The binder covers a mixed surface on its target, a DUF4031 domain-containing protein from Burkholderiaceae. Helices and strands of the target present leucine, methionine and phenylalanine side chains, while histidines and several charged residues give other parts of the site a polar character.

Target sequence: MTVYVDDMYLYPLGEFKTPSGRVMKMSHMVADTREELLAMAKAIGVAKKYLQKSGRHTEHFDICKSYRDKAIKAGAVAITMRQCSAMCVRRRETGSLGVPDETFAERAEGNRAPIDVHQTNPQPDGGSN

The starting design is a minibinder of 63 residues with three helices.

Starting sequence: MSMEEYEREMRRRRRRLLREYIREVIEEMAGESSPREIADVVDAITDLWDADEPLRIARDAEQ

Structure prediction before any mutation:
């Protein structure tokens, strides 16, 4: 299985607030081939229209936590954001995502400010409003 | 809040957070990687973190 899902949902980067104020926790889903990526999206119920960067080294879906859980249950491999970006660079250079680099697994997970994975909003930047 | 104000606020927030994340990655790489390698990683991160699609998904979820 070559479908991967990253851990962006754990960080403020992955939090998206809907217009009604509901918080969505998002991650990236990538695969070595478009066919594998689309097959997984279909299996977990994500519409094809949400495919991003088709044909590029960063081809992916953005998926919420519930779909991420479904993907893992269907055989997707959990990775970190740093593993994901490094694998996309490798695909640009070689044509394949390759295997996740273990040096980025521990460093990225340990270096992020933790957020509550429940649906809580982080405080907005007071200076940018 | 209007939809235009909502989208502007969400884009500003994500742009700030993306900049902070990229800075952290650059700092991690600076002692180990060439400027070209860093630029390639930053480009991939910027591409992956395109704000428009998550916003579209969030709007569609309200439909």

All structures and binding effects described here are inferred by computation, and none has been measured. Each round makes one replacement in the binder and compares the result with the best design so far. A replacement is carried forward only where this is stated.

## Round 1: Position 21

The first replacement is Y to E at position 21, in the binder's first helix. The tyrosine rests against target residues L13 and M81.

The variant is predicted to bind much worse. It cannot be placed on the target with confidence, so its contacts are unknown. A charged carboxylate is probably a poor substitute for an aromatic ring beside two nonpolar side chains. Y21 stays.

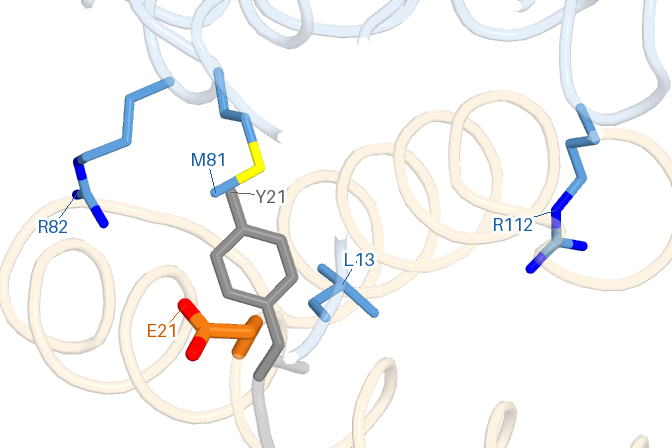
Y to E at position 21, with the old side chain in gray, the new one in orange, and target residues L13, M81, R82 and R112 in blue. The close-ups each come from a single predicted structure, whose polar contacts are dashed; the text follows the consensus of the predictions, so the two can differ.

## Round 2: Position 62

In the third helix, binder E62 lies along target T18, P19 and S20, hydrogen bonding to T18 and S20. The replacement is E to H at position 62.

Predicted binding is about the same. Histidine still touches target P19 and S20 but makes none of the hydrogen bonds, suggesting that they add little here.

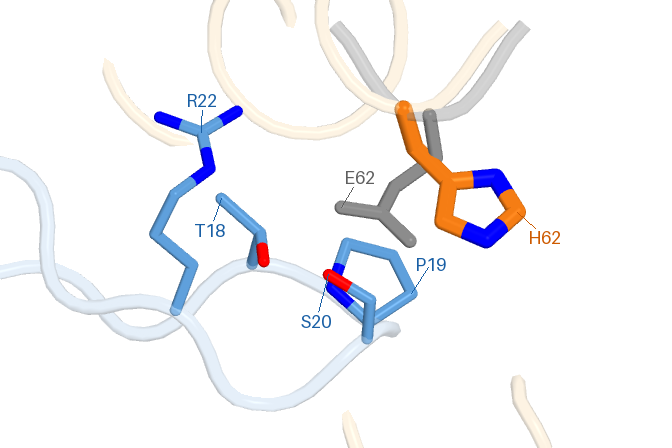
E to H at position 62, with target T18, P19, S20 and R22.

## Round 3: Position 48

Next comes L to N at position 48, in the second helix. The leucine nestles among target H28, T58, H60, S85 and C88, and its backbone hydrogen bonds to both histidines.

This design is predicted to bind worse. Asparagine preserves the backbone bonds but no longer packs against target H60, S85 or C88, and binder D50 loses its salt bridge to target K53. The smaller, polar side chain probably fills the site less well.

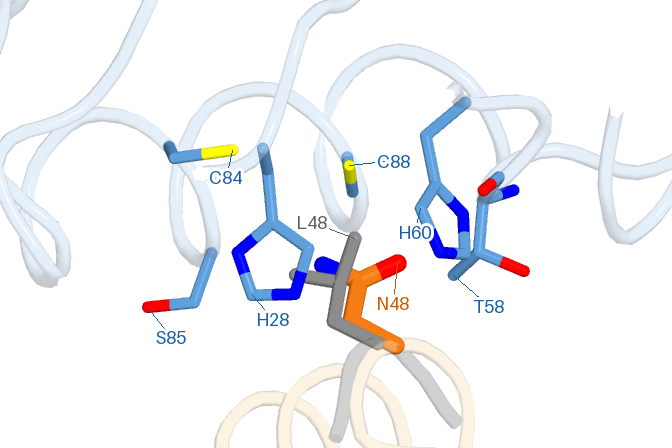
L to N at position 48, among target H28, T58, H60, S85 and C88.

## Round 4: Position 16

The replacement R to M at position 16 removes a charge from the first helix, where the arginine has no lasting contact with the target.

The variant is expected to bind about as well as before. Methionine finds no steady partner either, which likely explains why the change matters so little.

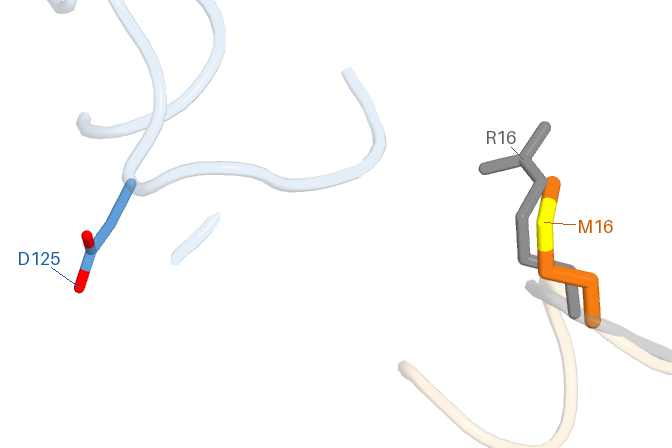
R to M at position 16, with target D125.

## Round 5: Position 21

With Y to Q at position 21, a neutral amide takes the place of the ring that lies against target L13 and M81.

The design is predicted to bind much worse. Glutamine reaches L13 but not M81, and the binder shifts, gaining contacts with target F16, C84 and F104 while losing one with V89. Since glutamine and glutamate both fare badly, the missing ring is a likelier cause than charge alone.

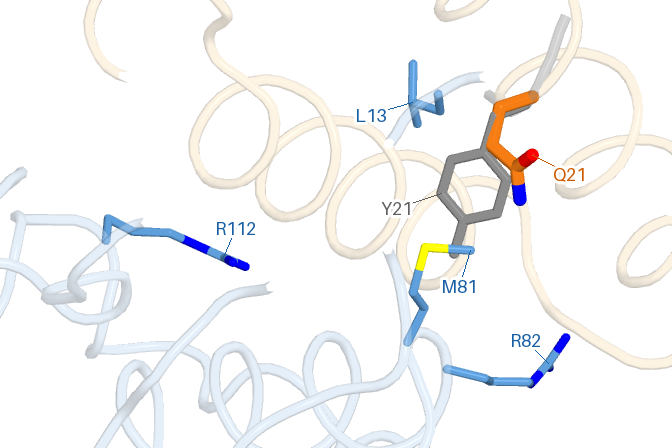
Y to Q at position 21, with target L13, M81, R82 and R112.

## Round 6: Position 49

Binder W49, in the loop between the second and third helices, leans on target M8 and L13. The replacement is W to N at position 49.

This variant is predicted to bind better and becomes the best design so far. Asparagine gives up those nonpolar contacts and hydrogen bonds to target H28, while binder I57 gains a contact with target D62. That last contact also appears in rounds without improvement, so the likelier explanation is that a compact polar group suits the space beside the histidine.

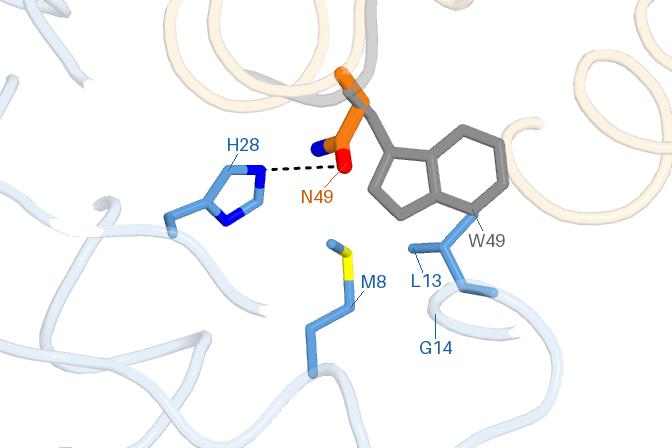
W to N at position 49, with target M8, L13, G14 and H28.

## Round 7: Position 53

The design carrying N49 now receives E to W at position 53, in the third helix. The glutamate touches target Y50 and Q52 and hydrogen bonds to Q52.

Predicted binding hardly changes. Tryptophan contacts target Q52 and D62, with a hydrogen bond to D62, but binder I57, A58 and E62 each lose a contact. Gains and losses may cancel.

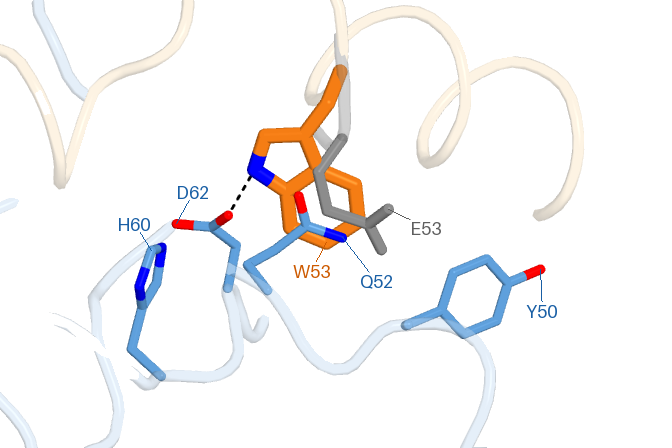
E to W at position 53, with target Y50, Q52, H60 and D62.

## Round 8: Position 6

Early in the first helix, binder Y6 covers target K17, T18 and P19 and hydrogen bonds to the K17 backbone. This round tests Y to E at position 6.

The design is predicted to bind about equally well. Glutamate makes no stable contact, although binder M10 now reaches target K17. This tyrosine appears dispensable despite its contacts, unlike the one at position 21.

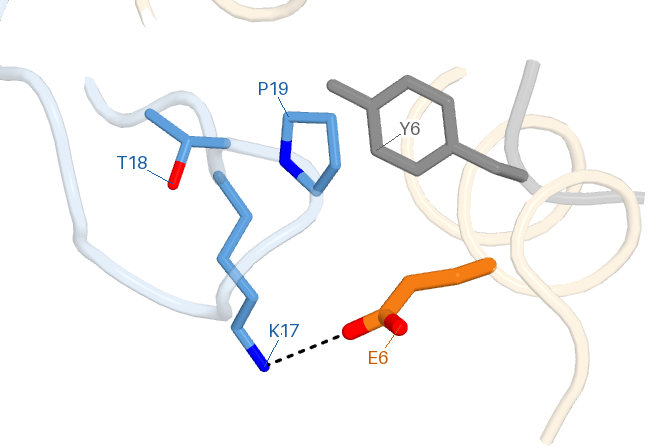
Y to E at position 6, with target K17, T18 and P19.

## Round 9: Position 56

The replacement R to K at position 56 conserves a positive charge in the third helix. The arginine sits against target Y50 and hydrogen bonds to the backbone of target K49.

Computed binding is essentially unchanged. Lysine retains the Y50 contact without the hydrogen bond, which therefore seems to contribute little.

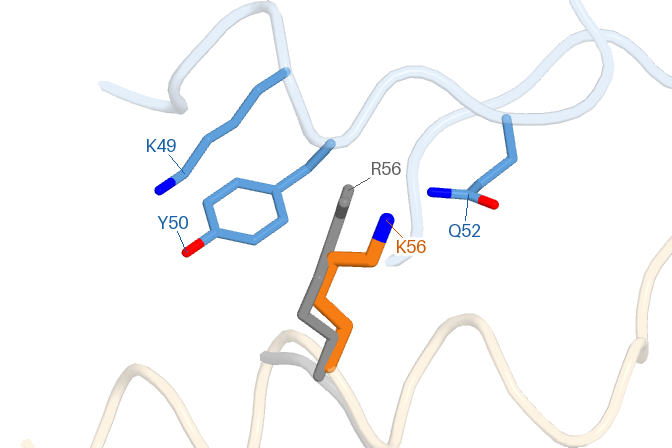
R to K at position 56, with target K49, Y50 and Q52.

## Round 10: Position 58

Farther along the third helix, binder A58 touches only target T18. The replacement is A to I at position 58.

The variant is predicted to bind better, and I58 joins N49 in the best design so far. Isoleucine keeps the T18 contact and extends to target F16, probably burying nonpolar surface beyond alanine's reach. Binder Y21 loses contact with target L13, hinting that M81 is its more important partner.

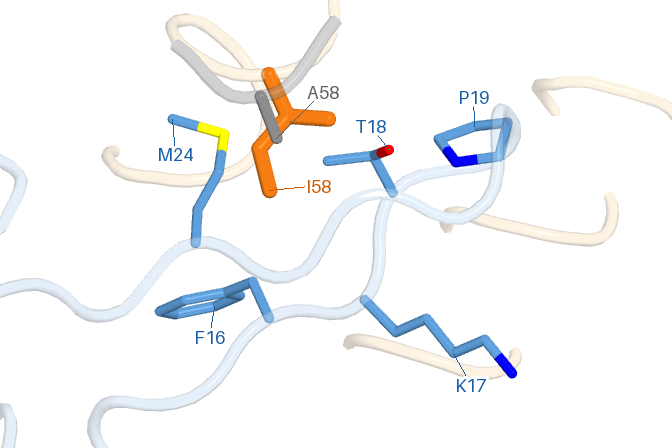
A to I at position 58, with target F16, K17, T18, P19 and M24.

## Round 11: Position 14

This round makes R to M at position 14, in the first helix. The arginine lies against target F16 and hydrogen bonds to the backbone of target L13.

The new design is predicted to bind better, so M14 is carried forward. Methionine loses the hydrogen bond but stays against F16. Elsewhere, binder P54 and I58 now meet target M26, and the backbone of binder A61 hydrogen bonds to target R22. An uncharged chain may suit the phenyl ring better and let the third helix settle closer.

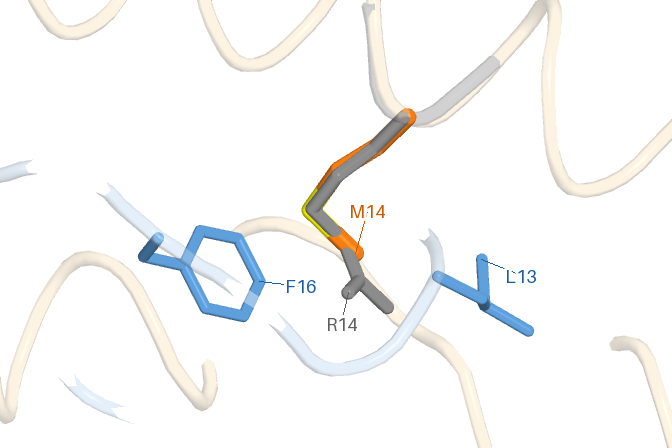
R to M at position 14, with target L13 and F16.

## Round 12: Position 41

In the second helix, binder V41 only grazes target R82, S85 and V89. The replacement V to T at position 41 exchanges a methyl group for a hydroxyl.

Predicted binding stays level. Threonine makes the same glancing contacts, probably too slight for its polarity to matter. A salt bridge forms between binder D40 and target R92 without evident benefit.

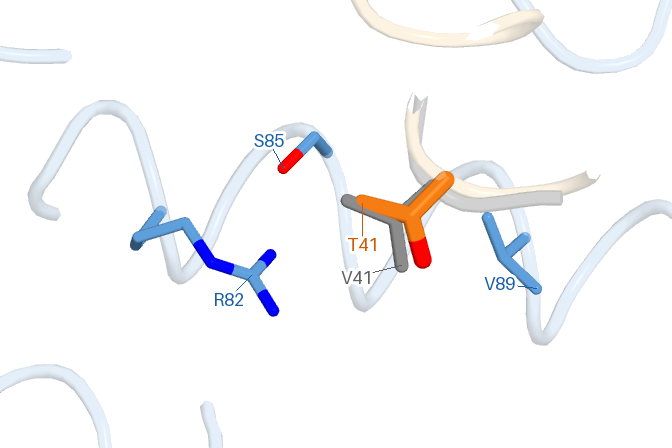
V to T at position 41, with target R82, S85 and V89.

## Round 13: Position 44

One helical turn later comes A to T at position 44. The alanine lightly brushes target T58, S85, C88 and V89.

The variant is predicted to bind much as before. Threonine hydrogen bonds to target H57 and fits against H57, S85 and V89. The contacts do not explain why this brings no gain.

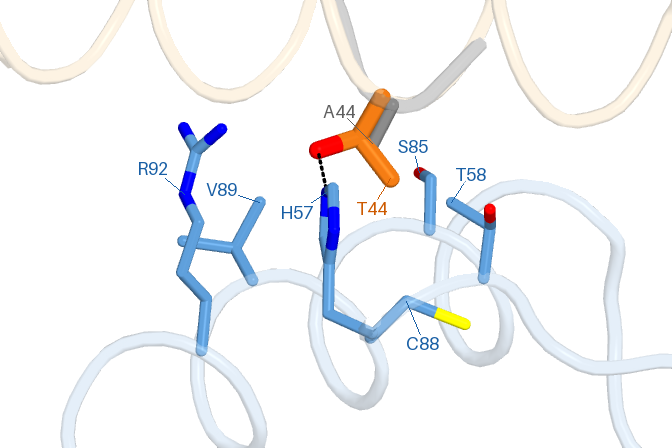
A to T at position 44, with target H57, T58, S85, C88 and V89.

## Round 14: Position 28

Binder E28, late in the first helix, just reaches target R82. The replacement is E to Y at position 28.

There is no clear change in predicted binding. Tyrosine lies against target R82 and F104 and hydrogen bonds to the backbone of target T103. Two losses may offset this: binder V25 leaves target R82, and binder E62 gives up a salt bridge to target R22.

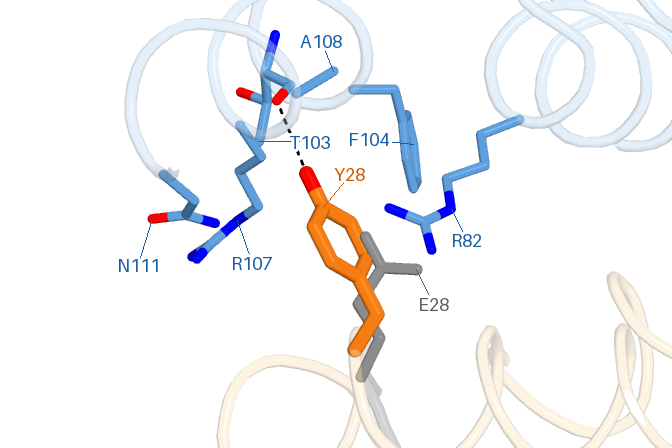
E to Y at position 28, with target R82, T103, F104 and R107.

## Round 15: Position 58

The replacement I to L at position 58 changes side-chain branching without changing size. The isoleucine now contacts target F16, T18 and M26.

This variant is predicted to bind worse, so I58 remains. Leucine keeps F16 but trades T18 and M26 for target M24. Binder P54 also parts from target M26, and binder E62 from target S20. The site seems to respond to shape as well as nonpolar bulk, favoring a branch close to the backbone.

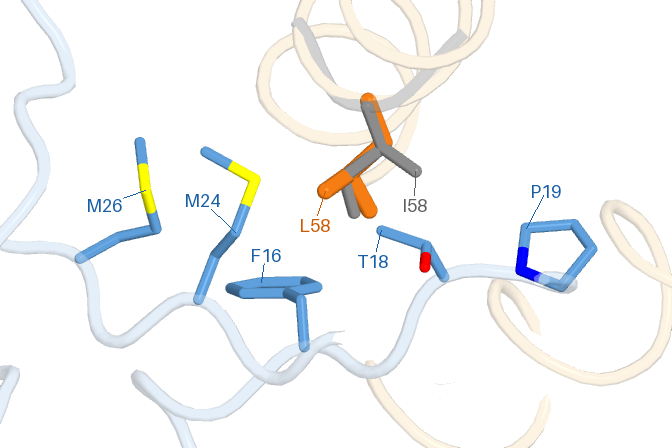
I to L at position 58, with target F16, T18, P19, M24 and M26.

## Round 16: Position 54

Near the start of the third helix, binder P54 rests on target F16 and M26. This round tests P to Y at position 54.

The design is expected to bind about the same. Tyrosine keeps both partners, adds target M8 and D62, and hydrogen bonds to target H28 and D62. Accommodating the ring may carry a cost, since binder L48 loses its backbone bond to target H60 and binder I57 its contact with target M26.

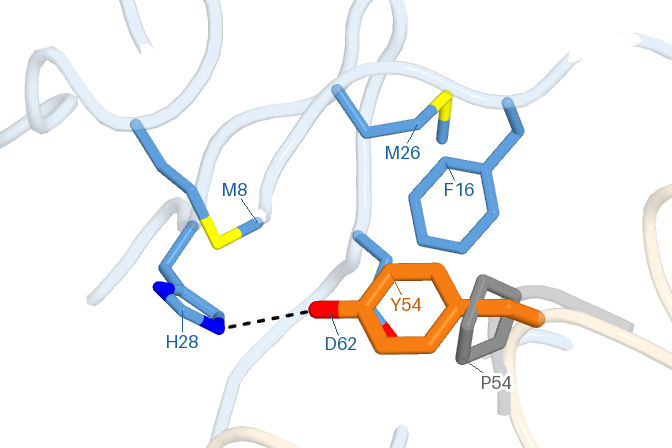
P to Y at position 54, with target M8, F16, M26, H28 and D62.

## Round 17: Position 48

The replacement is L to M at position 48. The leucine still sits among target H28, T58, H60, S85 and C88, with backbone bonds to both histidines.

Predicted binding is similar, and L48 is retained. Methionine preserves the backbone bonds and most of the packing, exchanging target S85 for C84. Unlike asparagine, it stays against H60 and C88, which suggests that this site needs a sizable nonpolar side chain but allows some freedom of shape.

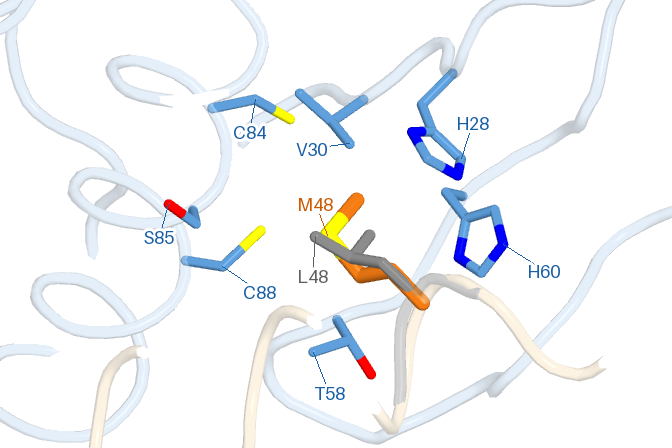
L to M at position 48, among target H28, T58, H60, C84, S85 and C88.

## What the target favors

The best design overall combines R to M at position 14, W to N at position 49 and A to I at position 58. It is predicted to bind much better than the starting design, and its interface is modelled with confidence.

Final sequence: MSMEEYEREMRRRMRRLLREYIREVIEEMAGESSPREIADVVDAITDLNDADEPLRIIRDAEQ

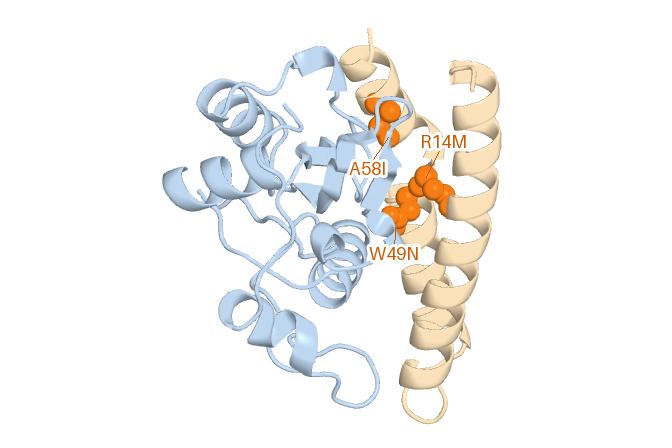
The whole final complex, with the target in pale blue, the binder in pale orange, and side chains that differ from the start as orange spheres.

The predictions favor well-fitted nonpolar packing in three places: tyrosine at binder position 21 against target M81, leucine or methionine at position 48 beside target H28, H60 and C88, and methionine at position 14 with isoleucine at position 58 around target F16. At position 49 they prefer a small polar asparagine, hydrogen bonded to target H28, over a bulky tryptophan.

They argue against glutamate or glutamine at binder position 21, asparagine at 48, and alanine or leucine in place of isoleucine at 58. Positions 6, 16, 28, 41, 44, 53, 54, 56 and 62 each tolerate the one replacement tried, without a predicted gain. Extra contacts alone are therefore an unreliable guide on this target, where predicted binding depends more on side-chain shape and polarity at a few positions.